Designing a Minibinder for a STAS Domain Protein

A single tyrosine stood on a loop in the binding site, among helices bearing leucines, valines, small polar residues and several arginines. This surface belonged to the target, a STAS domain-containing protein from an unclassified member of the Acidobacteriota.

Target sequence: MTLQERLIEDVALIHISGRVTVNEGADVLGDRLRQLVEEGRTKLVLGFGDVPYVDSTALSVLLRARATLARRGGALKLLHVRGHVRELLEVTQLLRVFEAFDSDAEAVASFASPS

The starting design was a helical minibinder of 94 residues: SEEEEEEKRIKRLIRFFIEGIEAIAELIKEDPDEVKEIFGDPYKALRKMKSALKKLLRAASSREEREKILEKLREYAGGNSELIRELVRLLENQ

Predicted complex (target, then binder):
Amino acid sequence: MTLQERLIEDVALIHISGRVTVNEGADVLGDRLRQLVEEGRTKLVLGFGDVPYVDSTALSVLLRARATLARRGGALKLLHVRGHVRELLEVTQLLRVFEAFDSDAEAVASFASPS
Amino acid sequence: SEEEEEEKRIKRLIRFFIEGIEAIAELIKEDPDEVKEIFGDPYKALRKMKSALKKLLRAASSREEREKILEKLREYAGGNSELIRELVRLLENQ
Repeated sequence: MTLQERLIEDVALIHISGRVTVNEGADVLGDRLRQLVEEGRTKLVLGFGDVPYVDSTALSVLLRARATLARRGGALKLLHVRGHVRELLEVTQLLRVFEAFDSDAEAVASFASPS
Repeated sequence: SEEEEEEKRIKRLIRFFIEGIEAIAELIKEDPDEVKEIFGDPYKALRKMKSALKKLLRAASSREEREKILEKLREYAGGNSELIRELVRLLENQ
């Protein structure tokens, strides 16, 4: 699993490539999200376009990061949620917990109009 | 066959449901205030999980398939978190 990050204004976009599981990637993702929050980032977008699979550990990482960012007046938003990852979030009723987008521009713009 | 394809779909849905319950159970154990932040209160979290399980059971084509799903969930509850055992127990008493 790899992460590629870019900054658009004050929004950090994190593109995830590969599986995110207890044995592979979940710890790395969790550590990086924690570091970004510690650095003062409050507006994060996670891109799932190249993520074929997540497990319960990855879901915990996402939920925990969401809660932490919400406490700090920010948000964790999702991008390109599809395939097995989308089905998992739908079946578990967790898709509604996050805002998900199909476009980088829409995800970034969503932070300018908090709802 | 249609029976084999249906069984594969149900196994996938059970696995997905278990993954979601495990994630929430872990969060409840480590930081219950985060559960409140995400869901509003613990009872709303339980109601959401109960609703998801009811949808899973309705996806089964027959009473026999629903019984197999419940049996599989009891097996997972035996080796999984206290929250999963509680959810299975609540749904069996519907």

All structures were computed, and every verdict on binding was a prediction drawn from a modeled interface, with nothing measured.

In the starting model, the binder's first helix ran from the target's Glu87 and Val91, past Ser56 and Leu59, to Leu63 and Arg64. Its second helix lay against the target's Ala67, Arg71, Leu94 and Val97, and its third reached the loop residue Gln93. Each variant was made from the best design so far, called the baseline, and compared with it. All mutations were in the binder.

1. The F16N/E34S/K48F mutant was predicted to bind the target far more avidly than the starting design. In the binder's third helix, Lys48 had rested on the target's Gln93, with its positive charge close to Arg96. Phe48 removed that pairing of like charges and reached the target's hydrophobic Leu94 and Val97 as well, a plausible source of the gain. In the first helix, Asn16 gave up the phenylalanine's contact with the target's His84, kept Leu88 and Val91, and hydrogen-bonded to Glu87. Ser34, in the second helix, lost the glutamate's salt bridge to the target's Arg71, while the bridge to Arg64 passed from the binder's Glu30 to Asp31. No mutation could be credited alone, and all three entered the new baseline.

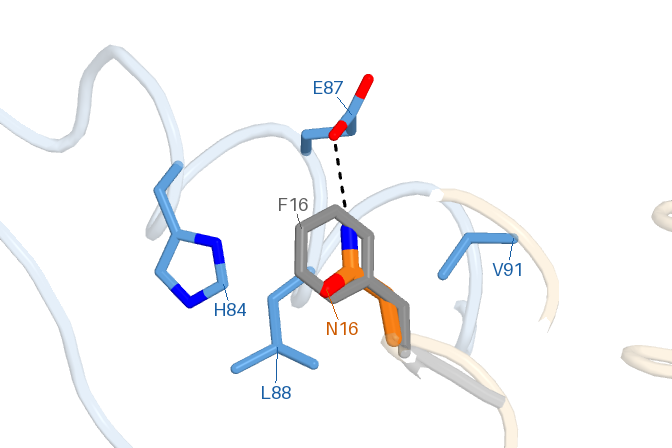
F16N beside the target's His84, Glu87, Leu88 and Val91, with the old side chain in gray, the new one in orange and target residues in blue. These views use one predicted model apiece and draw its polar contacts as dashes; only those that persist from model to model count as bonds in the text.

2. S51N was best thought of as a neutral mutation for predicted binding. Ser51, in the binder's third helix, had hydrogen-bonded to the target's Gln93, whereas Asn51 found no lasting partner. The bond was apparently dispensable, perhaps because water could satisfy the same groups. The baseline kept its serine.

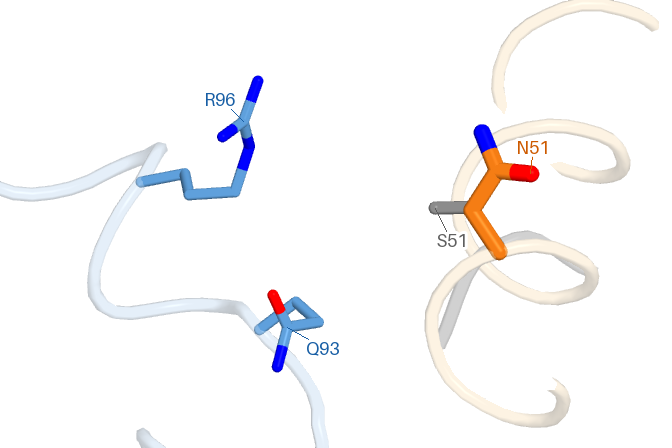
S51N with the target's Gln93 and Arg96.

3. Relative to the baseline, D33N/F48A/L56F seemed in the model to strongly disfavor complex formation. Ala48 no longer reached the target's Gln93, Leu94 or Val97, all of which the phenylalanine ring had covered. Elsewhere the binder gained contacts: Asn33 made a backbone hydrogen bond to the target's Arg71, Phe56 settled against Val91, and Ile24 and Phe39 met Leu94. Losing the ring was the likeliest cause of the decline, though it was not tested alone. The variant was discarded.

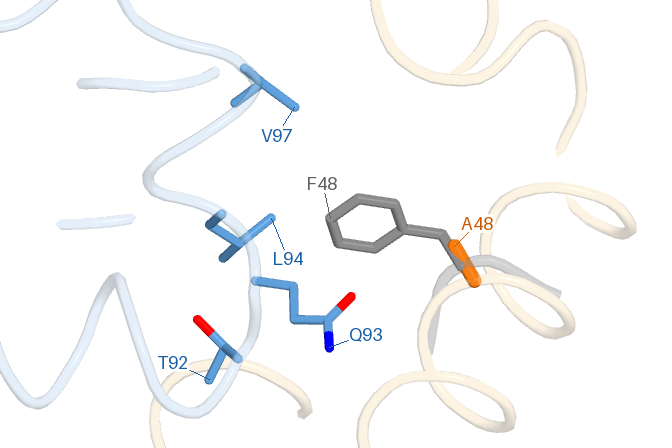
F48A with the target's Thr92, Gln93, Leu94 and Val97.

4. A23L/I24F/L56W in the binder was likely, by prediction, a much poorer design than the baseline. Ala23, in the first helix, had fitted against the target's Ser56 and Leu59, with a backbone hydrogen bond to Ser60. Leu23 lost that bond and lay on Leu59, Ser60 and Leu63 instead. The binder's Phe24 reached the target's Thr92, while Trp56 had no stable contact. The second helix also lost contacts with the target's Ala67 and Ala70, suggesting that the added bulk disturbed the fit some distance away. None of the three was kept.

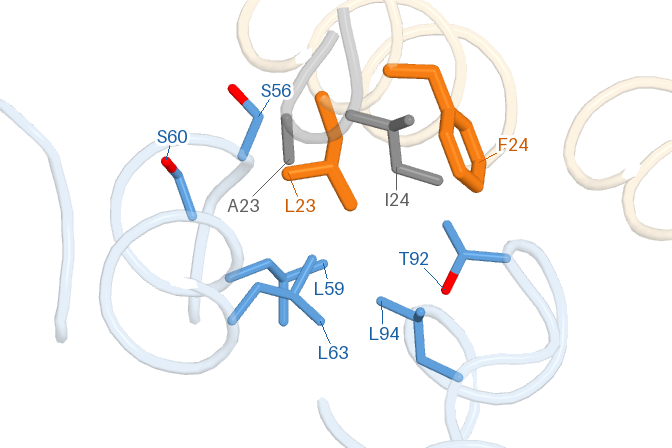
A23L and I24F with the target's Ser56, Leu59, Ser60, Leu63, Thr92 and Leu94.

5. In summary, E19I was a neutral change in predicted binding. Glu19, in the binder's first helix, had leaned on the target's Asp55 and hydrogen-bonded to the backbone of Ser56. Ile19 could not make that bond, but it packed against Asp55, Ser56 and Leu88. Nonpolar contact, and the removal of an acid beside an acid, may have made up the loss. Glu19 stayed.

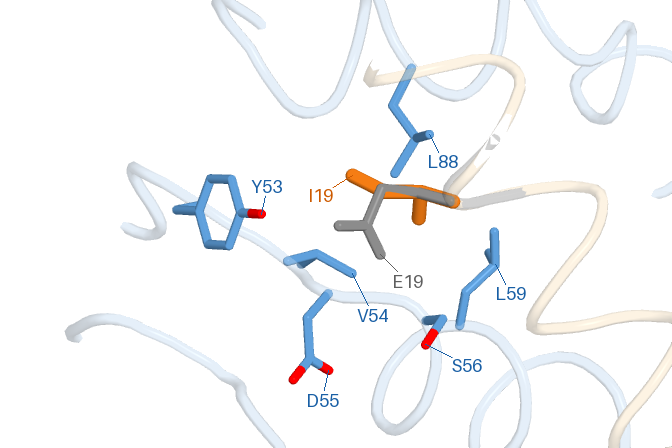
E19I with the target's Tyr53, Val54, Asp55, Ser56, Leu59 and Leu88.

6. The N16K/S51D/A52V mutant was expected to bind about as well as the baseline. Lys16 replaced the asparagine's hydrogen bond to the target's Glu87 with a salt bridge and still touched Leu88 and Val91. The binder's Arg12 lost its own bridge to Glu87, however, so one cation seemed merely to have replaced another. Asp51 let go of the target's Gln93, and Val52 lay on Thr92 and Gln93 just as the alanine had. The baseline was unchanged.

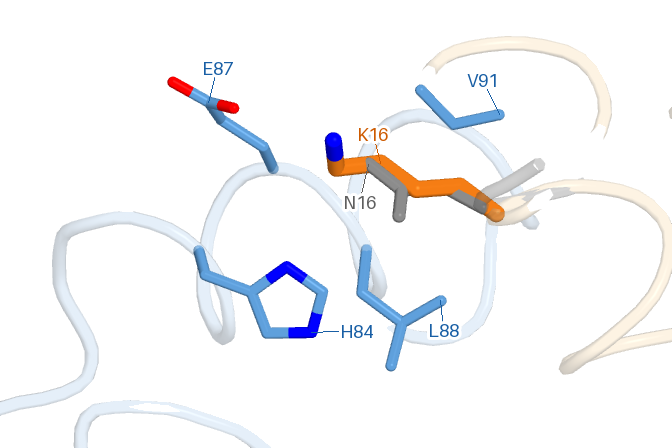
N16K with the target's His84, Glu87, Leu88 and Val91.

7. I18K/S34M/S51G amounted to a large downgrade in predicted binding. Position 18, in the binder's first helix, had no persistent target contact before or after. Met34 packed against the target's Arg64 and Ala67, which the serine had only grazed, and the salt bridge to Arg64 shifted from the binder's Asp31 back to Glu30. Gly51 lost the hydrogen bond to the target's Gln93, but that loss had been tolerated with asparagine and aspartate. Glycine might have loosened the helix, or methionine might have crowded out Asp31. The contacts did not settle the cause, and the variant was dropped.

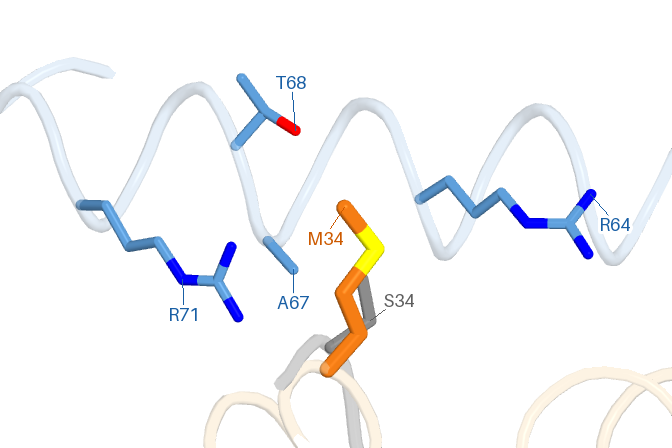
S34M with the target's Arg64, Ala67, Thr68 and Arg71.

8. Compared with the baseline, A23N/A52D/L56S appeared to make the modeled complex much less favorable. The binder adopted a different pose. Its Asn23 left the target's Ser56 and Leu59 to hydrogen-bond with Ser60 and Arg64. Its Asp52 moved from the target's Thr92 and Gln93 to Ser56, close to the like charge of Asp55, and the binder's new Ser56 bonded to that same aspartate. Making three nonpolar positions polar had probably undermined the original fit, and the new hydrogen bonds did not compensate. The baseline stood.

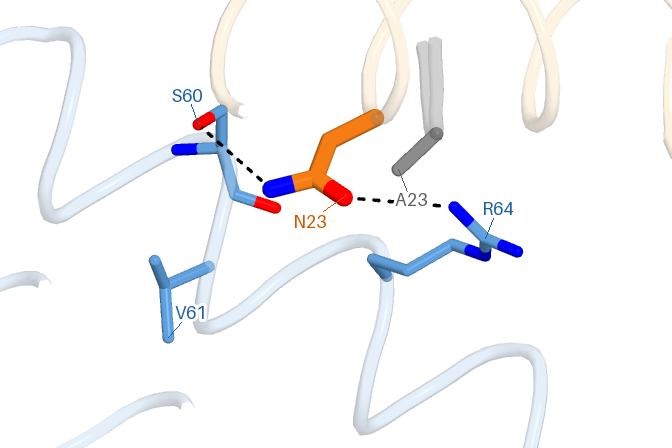
A23N with the target's Ser60, Val61 and Arg64, the old binder being laid onto the new pose.

9. With L27F/E37D/I38L, the binder was predicted to be far poorer than the baseline. Phe27, in the first helix, added the target's Ala67 to the leucine's contacts with Leu63 and Arg64. In the second helix, Glu37 had stretched across the target's Ala67, Ala70 and Arg71, but the shorter Asp37 only brushed Arg66 and Arg71. Leu38 kept the target's Leu63 and Arg66 while losing Ala67 and Val97. The binder's Ala23 hydrogen bond and Asp31 salt bridge also disappeared. Even conservative substitutions seemed to matter here, although their effects could not be separated, and none was retained.

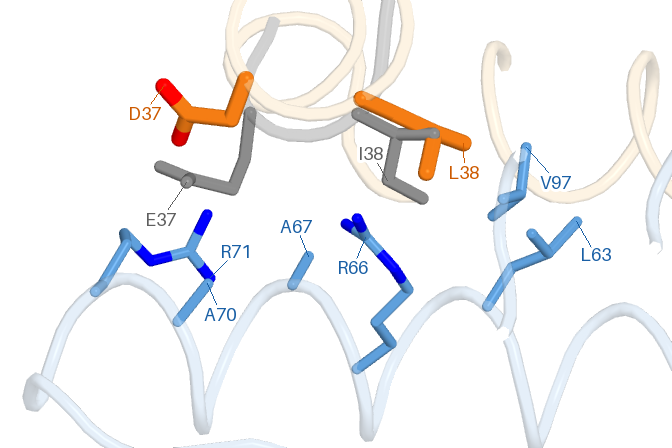
I38L and E37D with the target's Leu63, Arg66, Ala67, Ala70, Arg71 and Val97.

10. The prediction for D33E came down to a neutral change. Both aspartate and glutamate, at this position in the binder's second helix, made only glancing contact with the target's Arg71. The extra methylene produced no salt bridge despite the complementary charges, and Asp33 remained.

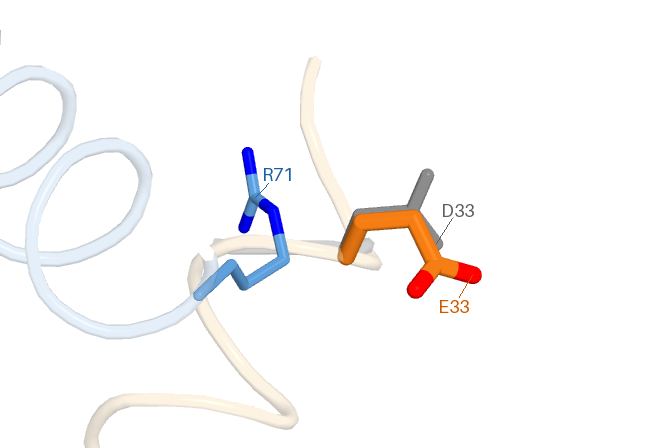
D33E with the target's Arg71.

11. The I38Y mutant was predicted to bind far less avidly than the baseline. Tyr38 kept the isoleucine's contacts with the target's Leu63, Arg66, Ala67 and Val97, and even added a hydrogen bond to the backbone of Leu63. Yet the binder's Ala23 lost its bond to the target's Ser60, Glu37 left Ala70, and Phe48 left Val97. The large ring probably displaced its neighbors, so a residue that looked better locally made a worse interface overall. Ile38 was retained.

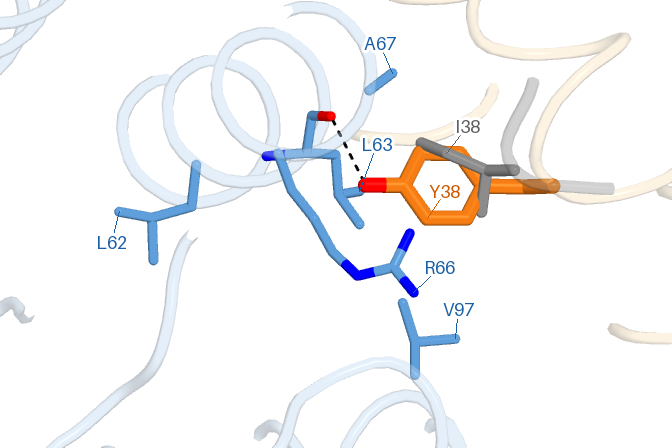
I38Y with the target's Leu62, Leu63, Arg66, Ala67 and Val97.

12. F17Y/E30Q/K55Y could be regarded as neutral for predicted binding. In the binder's first helix, Tyr17 only skimmed the target's Val91 and Thr92, and Gln30 only skimmed Arg64, like the residues they replaced. In the third helix, Tyr55 rested on the target's Gln93 as the lysine had. The binder's Glu19 gained hydrogen bonds to the target's Tyr53 and Ser56 without evident benefit. The baseline did not change.

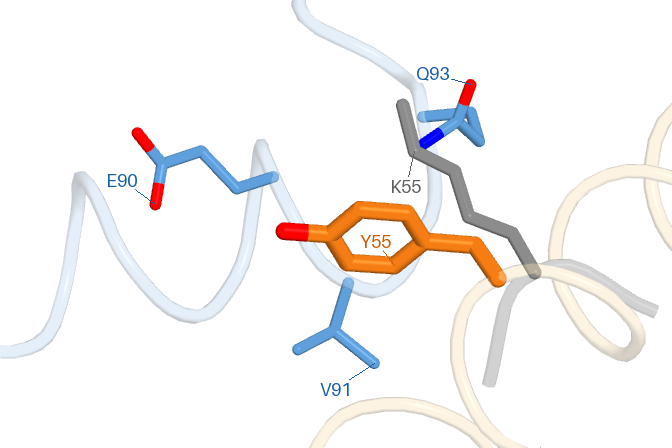
K55Y with the target's Glu90, Val91 and Gln93.

13. Against the baseline, E19N/A23N/F48I seemed to sharply disfavor formation of the computed complex. The binder's Asn19 touched the target's Ser56 but lost the glutamate's bond to its backbone. Asn23 took over that bond while giving up the alanine's bond to Ser60. Ile48 met the target's Arg96 in place of Gln93, Leu94 and Val97, which suggested that hydrophobicity without the ring's reach was not enough. Either of the latter two mutations could have explained the decline, and the variant was set aside.

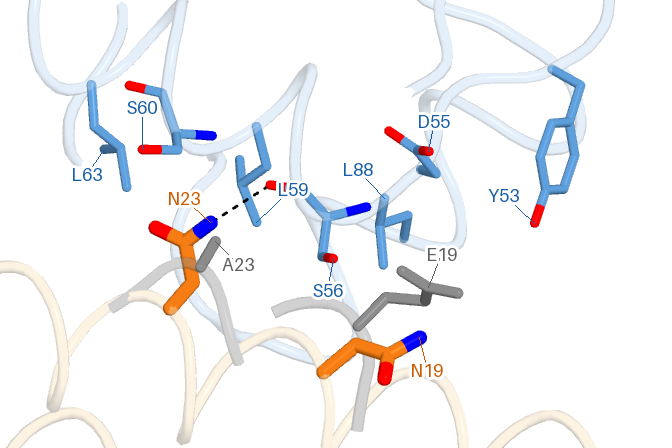
A23N and E19N with the target's Tyr53, Asp55, Ser56, Leu59, Ser60, Leu63 and Leu88.

14. A23Y alone gave what was likely a far poorer binder than the baseline, according to the model. No reliable pose emerged, so the tyrosine's contacts could not be described. The binder's Ala23 had sat close against the target's Ser56, Leu59 and Ser60, and the simplest inference was that little room existed there. That reading also fitted the leucine and asparagine variants. Ala23 was kept.

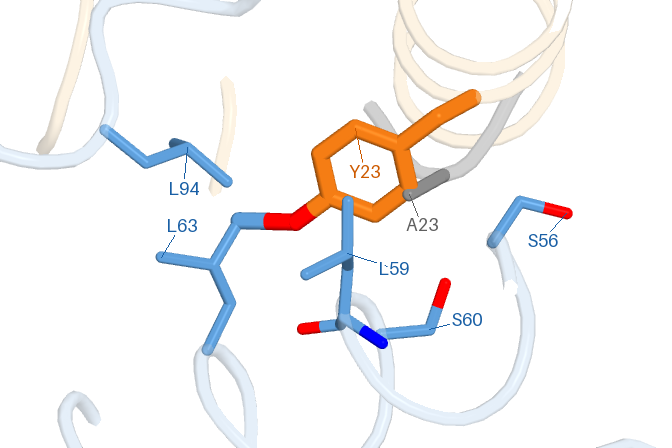
A23Y with the target's Ser56, Leu59, Ser60, Leu63 and Leu94.

15. L13K, in short, was an improvement in predicted binding. Leucine and lysine alike, in the binder's first helix, made only slight contact with the target's Val91, and the binder's Glu19 gained packing against the target's Ser56. These contacts did little to explain the result. A positive charge in the neighborhood of the target's Glu87 might have helped, but Lys13 formed no salt bridge. This variant became the baseline.

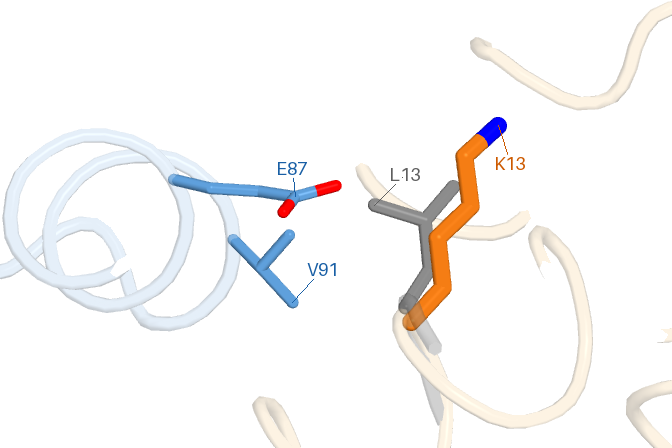
L13K with the target's Glu87 and Val91.

16. The E19I/I24F/D33E mutant was expected to bind less avidly than the new baseline. The binder's Glu19 had by now been hydrogen-bonding to both the backbone and the side chain of the target's Ser56, and Ile19 preserved only the packing. Glu33 lost the aspartate's backbone bond to the target's Arg71, and the binder's Glu26 lost its bond to Ser60. Position 24 had no lasting target contact with either residue. Since E19I and D33E had each been neutral on the previous baseline, Phe24 was a suspect, but the lost bonds could also have been responsible. The variant was not adopted.

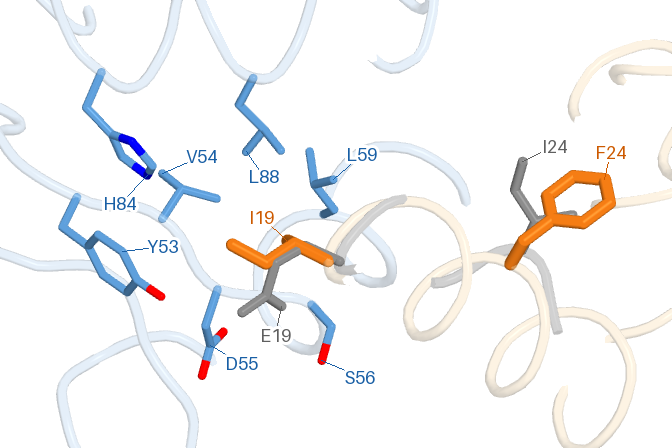
E19I and I24F with the target's Tyr53, Val54, Asp55, Ser56, Leu59, His84 and Leu88.

The best design overall was variant 15, which carried L13K/F16N/E34S/K48F. It had a confidently modeled interface and was predicted to bind far better than the starting design.

Final sequence: SEEEEEEKRIKRKIRNFIEGIEAIAELIKEDPDSVKEIFGDPYKALRFMKSALKKLLRAASSREEREKILEKLREYAGGNSELIRELVRLLENQ

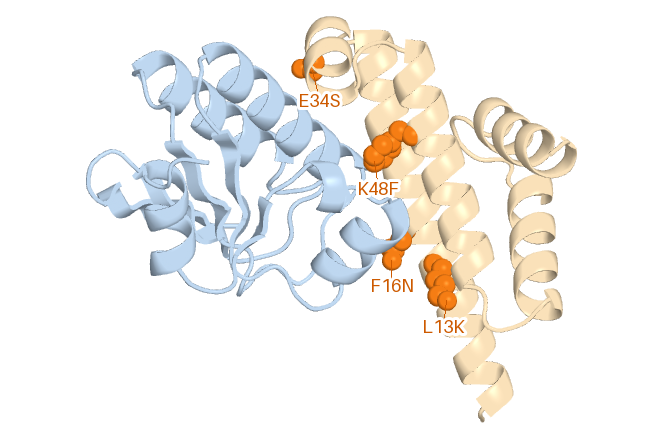
The whole final complex, with the target in pale blue, the binder in pale orange and the side chains that differ from the start as orange spheres.

The predictions favored a binder with closely fitted side chains at three positions. Position 23 called for a small residue, alanine, against the target's Ser56, Leu59 and Ser60. Position 38 favored isoleucine over the target's Leu63, Ala67 and Val97. Position 48 appeared to favor phenylalanine across the target's Gln93, Leu94 and Val97, although it was only ever changed alongside other mutations.

Around these, the favored design placed Leu27 on the target's Leu63, Arg12 against Glu87, Asp31 against Arg64, and Glu37 along Ala67, Ala70 and Arg71. Lysine was preferred to leucine at binder position 13, while positions 16, 19, 33, 51 and 55 tolerated some substitutions. The predictions argued most directly against bulky rings at positions 23 and 38. Less directly, they argued against losing the ring at 48, enlarging 24, or making 23, 52 and 56 polar together. An added hydrogen bond was no reason to expect tighter binding when it came at the expense of the surrounding fit.